# Reshaping a minibinder for an aldehyde-activating protein

The target is a bacterial aldehyde-activating protein.

Target sequence: MATSQCSCGKLKLTLPADPEMVVVCHCIACQRRTGSAFGVGAFYRRDAVTVLGSAKEFSRLADSGGVVRSYFCTECGSTVYWLAERLPSMIAIAAGTILGYPKSRIADKSVFECTSWDWIEVDARERFSEGAVR

Starting binder sequence: GEAMKQRHLAEIRAVMSDFTGLFEAVEKHFKAGRVSREDFDLARRKYREGKRAYDAFMKKAGRGVTEEQAARFPLELIRRAGDVYFRFLAN

Backbone model:
Amino acid sequence: MATSQCSCGKLKLTLPADPEMVVVCHCIACQRRTGSAFGVGAFYRRDAVTVLGSAKEFSRLADSGGVVRSYFCTECGSTVYWLAERLPSMIAIAAGTILGYPKSRIADKSVFECTSWDWIEVDARERFSEGAVR
Amino acid sequence: GEAMKQRHLAEIRAVMSDFTGLFEAVEKHFKAGRVSREDFDLARRKYREGKRAYDAFMKKAGRGVTEEQAARFPLELIRRAGDVYFRFLAN
Repeated sequence: MATSQCSCGKLKLTLPADPEMVVVCHCIACQRRTGSAFGVGAFYRRDAVTVLGSAKEFSRLADSGGVVRSYFCTECGSTVYWLAERLPSMIAIAAGTILGYPKSRIADKSVFECTSWDWIEVDARERFSEGAVR
Repeated sequence: GEAMKQRHLAEIRAVMSDFTGLFEAVEKHFKAGRVSREDFDLARRKYREGKRAYDAFMKKAGRGVTEEQAARFPLELIRRAGDVYFRFLAN
């Protein structure tokens, strides 16, 4: 078992040691969420993760449709996890919030590289320019 | 035990339902002209592979599976569903 937490530690998650999938997303929404070049989501079975503490929800509509609900700590502002309406059996954890994240684990997918920054290149098993829905 | 096996089987059914919903979402976009034929064919192929694996597992489960087999299969199905979600629908 592993632990994820926000910056101040008031929002914590317990989760399996290994995620089912790791995705790097270069889309504008992920850039805005992180204030960075890309976001990294570690995805787990919803039922395998326990949330401790309080979080506030922010909802947005994905480009392909479907609601994405993000959860952040109101004390420190860290977004720690999100839930996609289209994939209710999974929960996404901001990989950088996972204590002791295995540094050798490469991403399974790098998506929306059409908006990636010119000097960013990530190591991933599969790479995609844009989502299939236009 | 038997109770835990039934929990895993219920989870497998729920994940398969989610997977079907994902494929239906891709199909709706394809019919609306927002997904290419090539991407739709790929998504359909991935969905059909997952459905075949699910059907085979549930048939085997009707004759008996170990708790370990029942615990492991939802992870396989979750990965297949995620593959469709992240490749075709996520942002």

Every structure and binding outcome here is predicted by computation, and none has been measured.

## Step 1: D18F+R79A

The starting binder is the first baseline. Its Asp18 rests against target Pro88 and hydrogen-bonds to Ser89, while its Arg79 grazes target Met21. Does D18F+R79A favor binding or disfavor it?

It strongly disfavors predicted binding, and no reliable complex emerges. Phenylalanine cannot supply aspartate's hydrogen bonds, a plausible cause, though R79A may contribute.

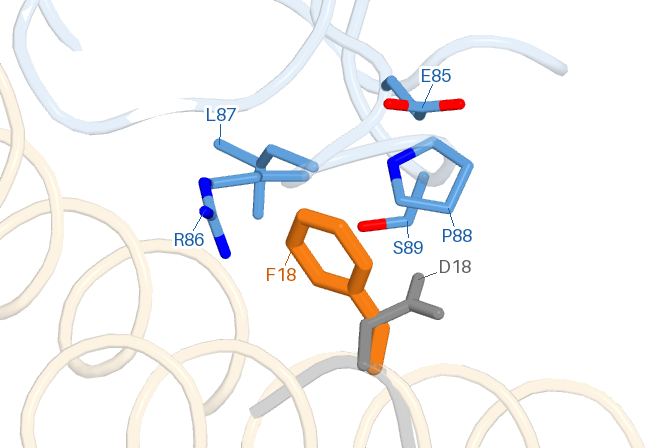
D18F laid onto the baseline's pose, with the old side chain gray, the new one orange, and target residues, including Pro88 and Ser89, blue. The close-ups each come from a single predicted structure, whose polar contacts are dashed; some don't hold up in repeat predictions, and the text doesn't count them.

## Step 2: H29F+R79K+D83E

Binder His29 touches target Ser64 and Val133, and binder Asp83 forms a salt bridge with target Lys109. Does replacing them, along with the peripheral Arg79, make a stronger partner?

No, the prediction is a weaker one. Phe29 loses a hydrogen bond to target Ser64 but keeps its packing, Lys79 meets target Met21, and Glu83 retains the bridge. These modest changes don't clearly explain the decline.

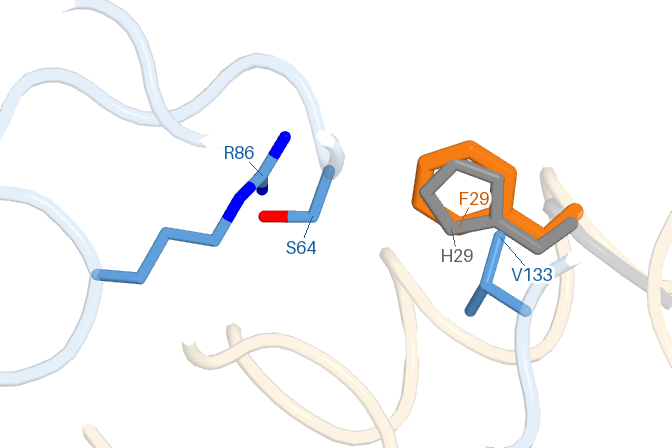
H29F beside target Ser64, Arg86 and Val133.

## Step 3: I78E+A81M+N91L

Binder Ile78 lies against target Glu20, Arg45 and Met90, and Ala81 skims target Leu87. The binder's terminal Asn91 hydrogen-bonds to target Arg60 and Asp63. Does I78E+A81M+N91L damage binding?

It does: predicted binding suffers badly, with no dependable placement. A negative charge beside target Glu20 and the loss of asparagine's polar side chain are both suspects.

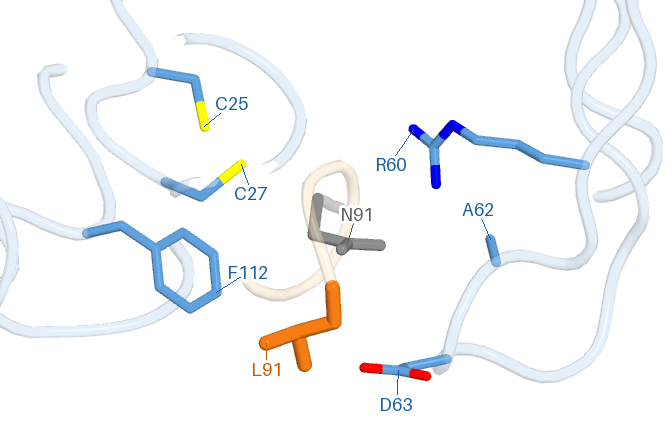
N91L among target Arg60, Ala62, Asp63 and Phe112.

## Step 4: A25G+F88M

Binder Ala25 brushes target Arg86, and Phe88 leans on target Ala132. How is binding affected by A25G+F88M?

Very negatively in the prediction, which leaves the binder's position uncertain. Glycine may loosen the first helix, and flexible methionine may substitute poorly for a flat ring.

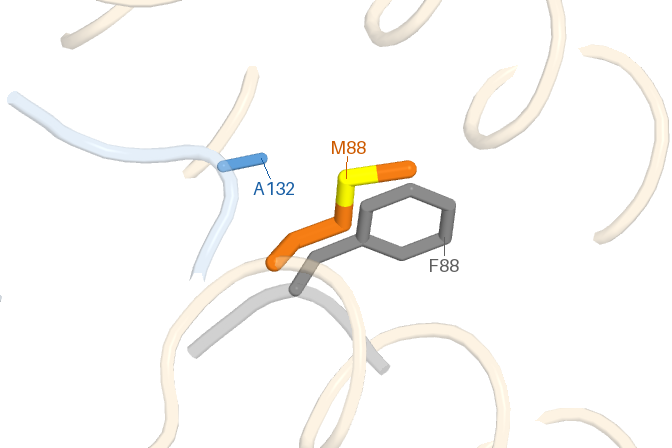
F88M next to target Ala132.

## Step 5: E11W+R79N+Y85M

Binder Glu11 pairs with target Arg45, Arg79 just reaches target Met21, and Tyr85 covers target Ala84, Arg86 and Leu87. Is E11W+R79N+Y85M worth synthesizing for tighter binding?

No, it is expected to bind far worse, and it yields no trustworthy complex. Tryptophan's bulk or the missing tyrosine ring could be responsible.

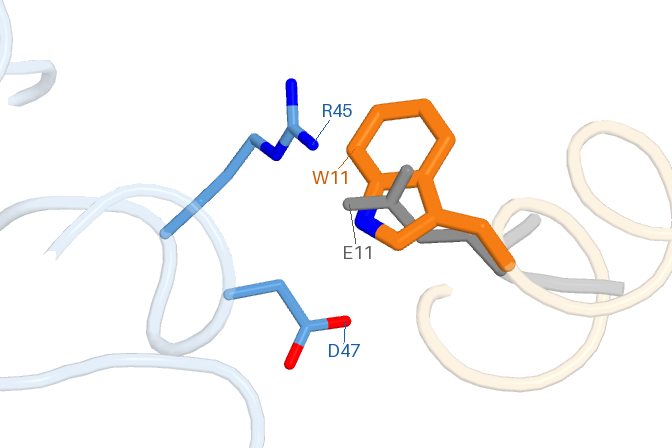
E11W laid onto the baseline's pose, near target Arg45 and Asp47.

## Step 6: D18T+H29R

From the binder's first helix, Asp18 and His29 hydrogen-bond to the target backbone at Ser89 and Ser64, respectively. What does D18T+H29R do to binding strength?

Computed strength falls sharply, with no settled binding arrangement. Threonine may mimic aspartate poorly, and arginine may be repelled by target Arg86 and Arg134.

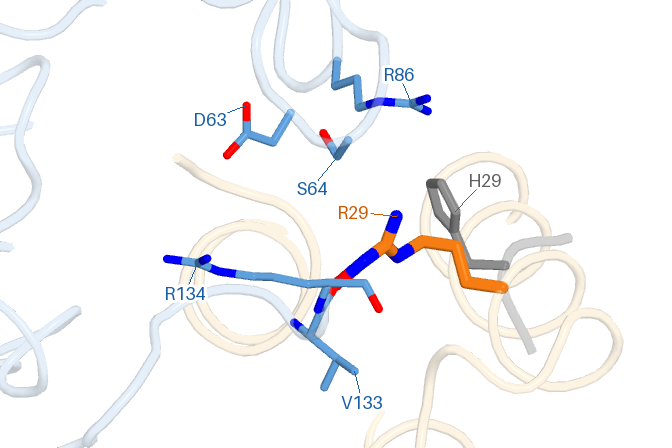
H29R with target Ser64, Arg86, Val133 and Arg134.

## Step 7: E11A+L75R

Binder Glu11 forms a salt bridge with target Arg45 but sits near the target's negative Asp47. Binder Leu75 touches target Glu20. Does E11A+L75R help binding or hinder it?

It helps predicted binding greatly, and both replacements enter the baseline. Ala11 still touches target Arg45, Arg75 forms salt bridges with the target's Asp18 and Glu20, and binder His8 gains a hydrogen bond to target Arg45. Better charge matching with these target acids is the likely reason, though neither replacement is tested alone.

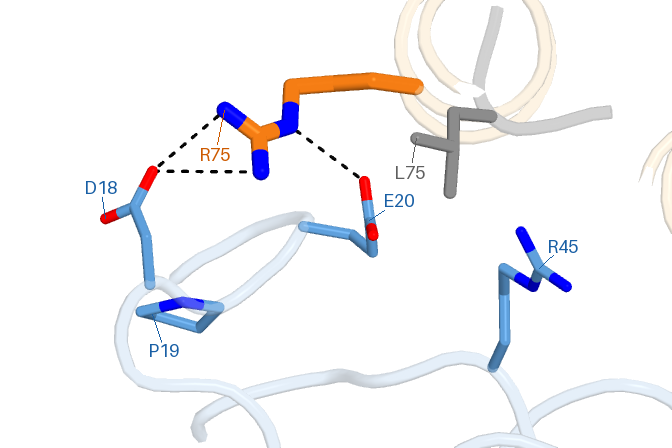
L75R near target Asp18, Pro19, Glu20 and Arg45.

## Step 8: H29L+P74A+G82L

Binder His29 contacts target Ser64 and Val133. Pro74 hardly reaches target Arg45, and Gly82 only skims target Met21 and Lys109. Does H29L+P74A+G82L give the target a stronger partner than the baseline?

Yes, a stronger one is predicted, and all three replacements carry forward. Leu82 nestles against target Met21, Phe43, Leu87 and Met90. Leu29 keeps only its packing against target Ser64, and Ala74 stays marginal. Filling a hydrophobic hollow with a helix-friendly residue is an appealing explanation, but the three changes arrive together.

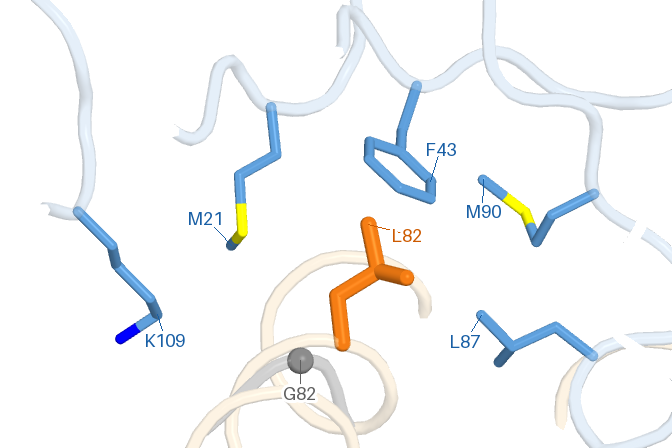
G82L among target Met21, Phe43, Leu87, Met90 and Lys109.

## Step 9: A14S+D83N

Binder Ala14 grazes target Ser89, while Asp83 pairs with target Lys109 close to the target's Glu126. Does A14S+D83N harm binding?

It doesn't; modelled binding holds steady, and the baseline stays. Ser14 remains peripheral, and Asn83 hydrogen-bonds to target Lys109. Losing the charge may remove attraction and repulsion in similar measure.

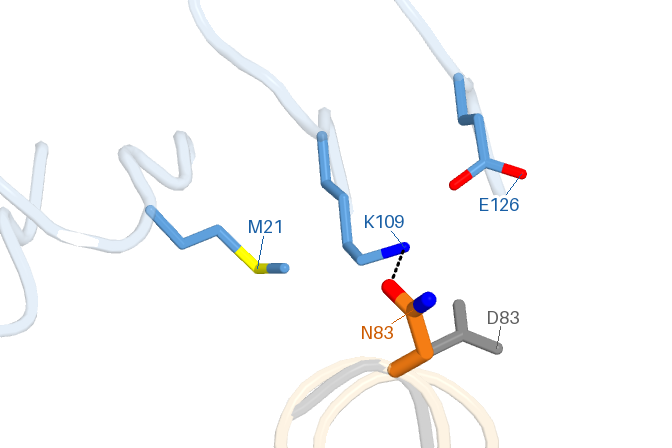
D83N with target Met21, Lys109 and Glu126.

## Step 10: L29K+I78V+A90T

Binder Leu29 touches target Ser64, Ile78 meets target Glu20, Arg45 and Met90, and Ala90 brushes target Phe112. How does binding respond to L29K+I78V+A90T?

Negatively, according to the prediction. Lys29 and Val78 keep the same neighbors, and Thr90 adds packing, but binder Gly33 and Arg34 lose hydrogen bonds to the target. That loosening, or valine's smaller volume, may explain the drop.

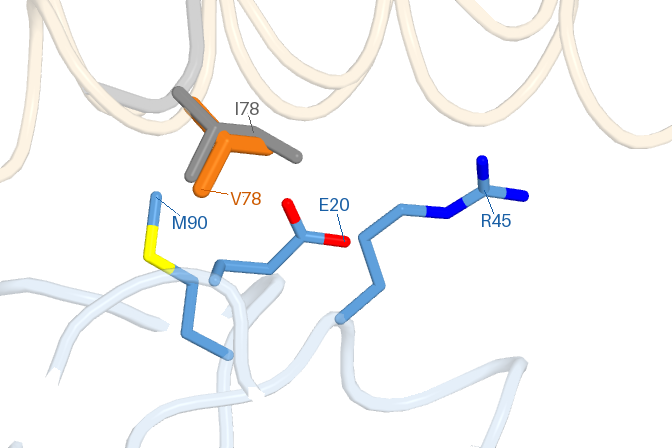
I78V beside target Glu20, Arg45 and Met90.

## Step 11: G1S+A14S+L29H

Binder Gly1 has no lasting target contact, Ala14 skims target Ser89, and Leu29 rests on target Ser64. Is G1S+A14S+L29H worth making for a tighter grip?

Probably not; predicted binding looks unchanged, so the baseline stands. Ser14 and His29 gain hydrogen bonds to target Ser89 and Ser64, respectively, while binder Gly33 and Arg34 lose others, perhaps an even trade.

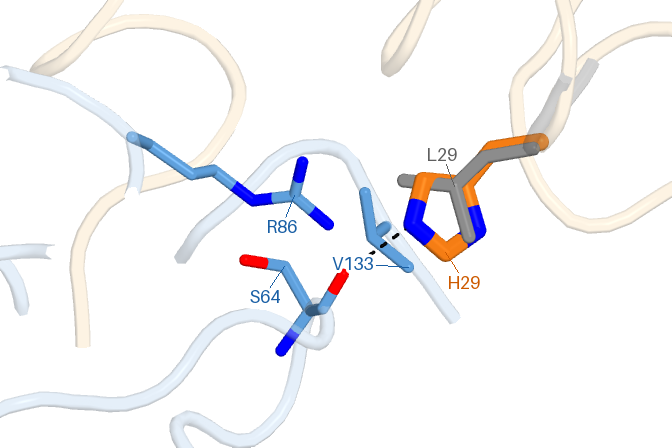
L29H near target Ser64, Arg86 and Val133.

## Step 12: G1S+L29H+A53P

Of binder Gly1, Leu29 and Ala53, only the leucine steadily touches the target, at Ser64. What is the impact of G1S+L29H+A53P on binding strength?

Computed strength is essentially unaffected, and nothing carries forward. His29 again bonds to target Ser64 as the nearby binder loop loses hydrogen bonds. Proline usually disrupts helices, yet seems tolerated here in the second helix, away from the interface.

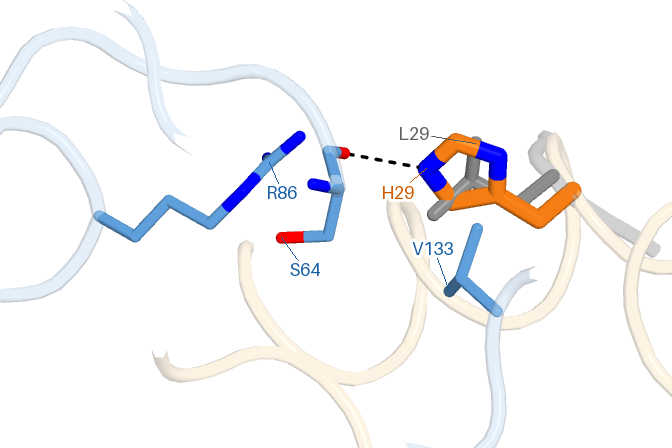
L29H alongside target Ser64, Arg86 and Val133.

## Step 13: D18T+F86L+F88S

Binder Asp18 grips target Ser89, Phe86 lies against target Met21, Val23, Phe43 and Lys109, and Phe88 covers target Ala132. Does D18T+F86L+F88S work for binding or against it?

Heavily against it, the prediction says. Thr18 keeps a hydrogen bond to target Ser89 but loses the one to its backbone. Leu86 no longer reaches target Met21 or Phe43, and Ser88 leaves target Ala132. Thinner packing and weaker polar anchoring probably add up.

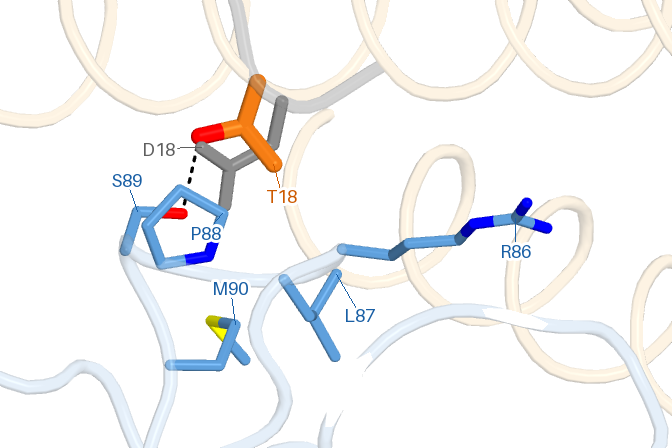
D18T beside target Leu87, Pro88 and Ser89.

## Step 14: G33I+L82I+Y85E

Binder Gly33 bonds through its backbone to target Arg134, Leu82 fills the hydrophobic hollow, and Tyr85 lies on target Arg86 and Leu87. Is G33I+L82I+Y85E a stronger partner than the baseline?

No, it is modelled as a far weaker one. Ile33 loses contact, Ile82 misses target Leu87 and Met90, and Glu85 gives up target Arg86 despite their opposite charges. Shape and coverage appear to matter on this patch.

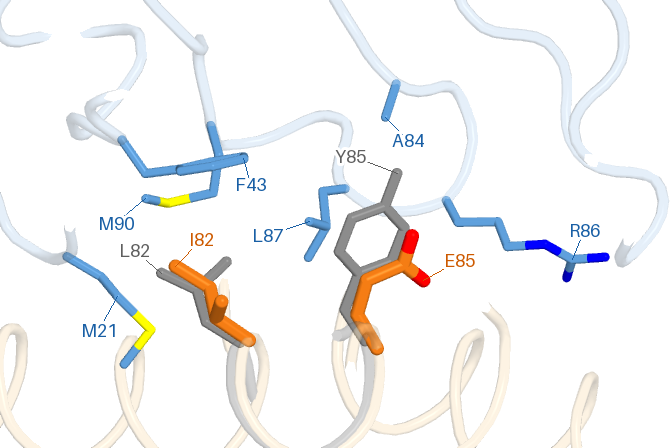
L82I+Y85E with target Met21, Phe43, Arg86, Leu87 and Met90.

## Step 15: A14S+L29H

Binder Ala14 sits at the edge of target Ser89, and Leu29 touches target Ser64. Does A14S+L29H impair binding?

It doesn't; predicted binding is stable, and the baseline is retained. His29 regains target Val133 and the Ser64 hydrogen bond, while binder Arg34 loses hydrogen bonds. Histidine and leucine look interchangeable here, suggesting that step 8 owed more to its other replacements.

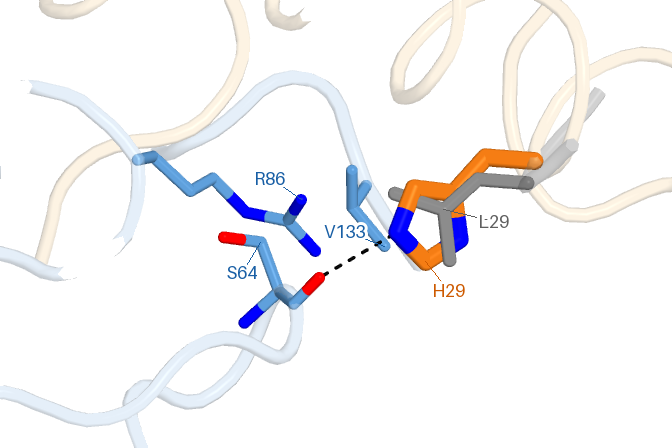
L29H with target Ser64, Arg86 and Val133.

## Step 16: A25W+I78W

Binder Ala25 lightly touches target Arg86, and Ile78 sits among target Glu20, Arg45 and Met90. Does A25W+I78W merit synthesis if tighter binding is the goal?

No, it is predicted to bind much worse. Both tryptophans find new contacts, but binder Leu82 loses target Phe43, Leu89 loses target Arg86, and Asn91 loses target Ala62. The large rings may prop the interface apart.

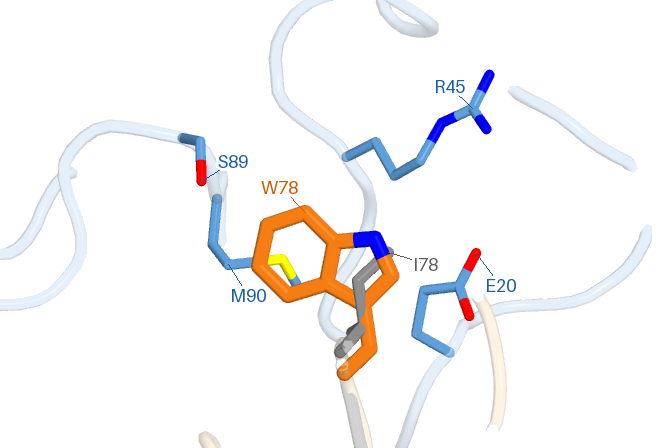
I78W among target Glu20, Arg45, Ser89 and Met90.

## Step 17: H8L+A14F+I78T

Binder His8 hydrogen-bonds to target Arg45, Ala14 grazes target Ser89, and Ile78 touches target Glu20, Arg45 and Met90. How does H8L+A14F+I78T change binding strength?

Predicted strength decreases. Phe14 adds packing against target Pro88 and Ser89, but Leu8 loses the hydrogen bond. Thr78 keeps its neighbors, though a smaller, more polar side chain may fit them less well.

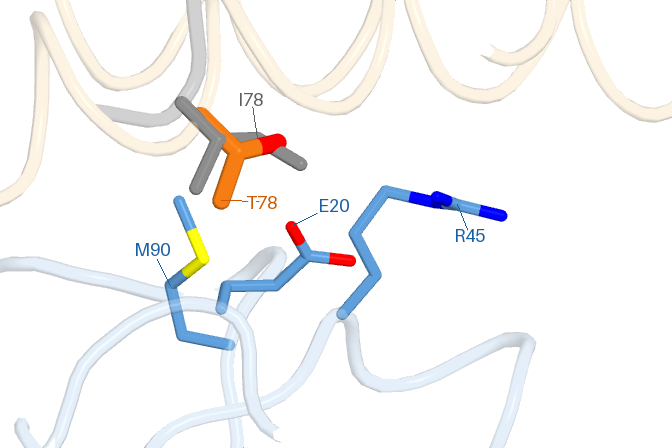
I78T next to target Glu20, Arg45 and Met90.

## Step 18: A11Q+D18H+F86I

Binder Ala11 touches target Arg45, Asp18 holds the target loop from Leu87 to Ser89, and Phe86 spans target Met21, Val23, Phe43 and Lys109. Does A11Q+D18H+F86I favor binding or disfavor it?

It greatly disfavors computed binding. Gln11 bonds to target Asp47, but His18 loses the hydrogen bonds to target Ser89, and Ile86 misses target Met21. These losses echo step 13 and probably outweigh the gain.

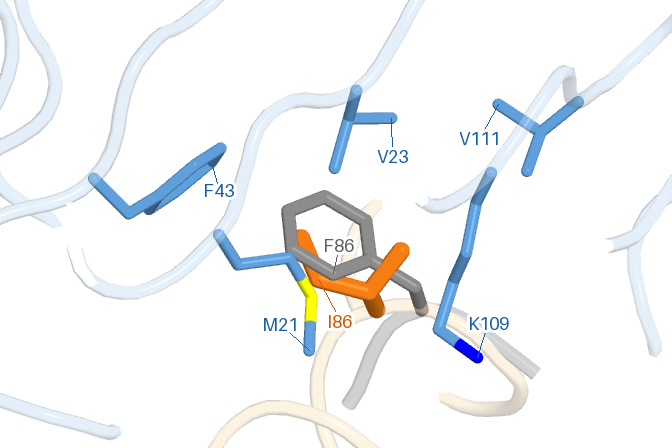
F86I with target Met21, Val23, Phe43, Lys109 and Val111.

## What this target wants from a binder

The best design comes from step 8 and carries E11A+H29L+P74A+L75R+G82L. It is predicted to bind far better than the start, with a confidently modelled interface.

Final binder sequence: GEAMKQRHLAAIRAVMSDFTGLFEAVEKLFKAGRVSREDFDLARRKYREGKRAYDAFMKKAGRGVTEEQAARFARELIRRALDVYFRFLAN

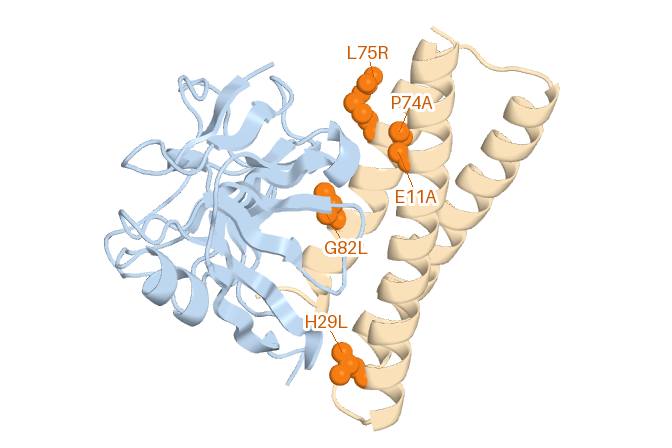
The final complex, with the target pale blue, the binder pale orange and side chains that differ from the start as orange spheres.

The predictions favor a hydrophobic face on the binder's third helix: medium-sized Ile78 against target Met90, Leu82 and aromatic Phe86 over target Met21 and Phe43, and aromatic Tyr85 on target Arg86 and Leu87. Binder Phe88 extends that face to target Ala132.

Around it, they favor polar anchors, with binder Asp18 at target Ser89, Asn91 at target Asp63 and His8 at target Arg45. Near the target's acids, the preferred combination is a small neutral residue at binder position 11 and a positive one at 75. Binder position 29 accepts leucine or histidine, and 83 accepts aspartate or asparagine.

Because replacements come in groups, each individual preference is an inference. Still, the predictions argue against replacing binder Asp18, removing the rings at 85, 86 or 88, putting positive charge at 29 or glycine or tryptophan at 25, and making position 78 smaller, charged or much bulkier.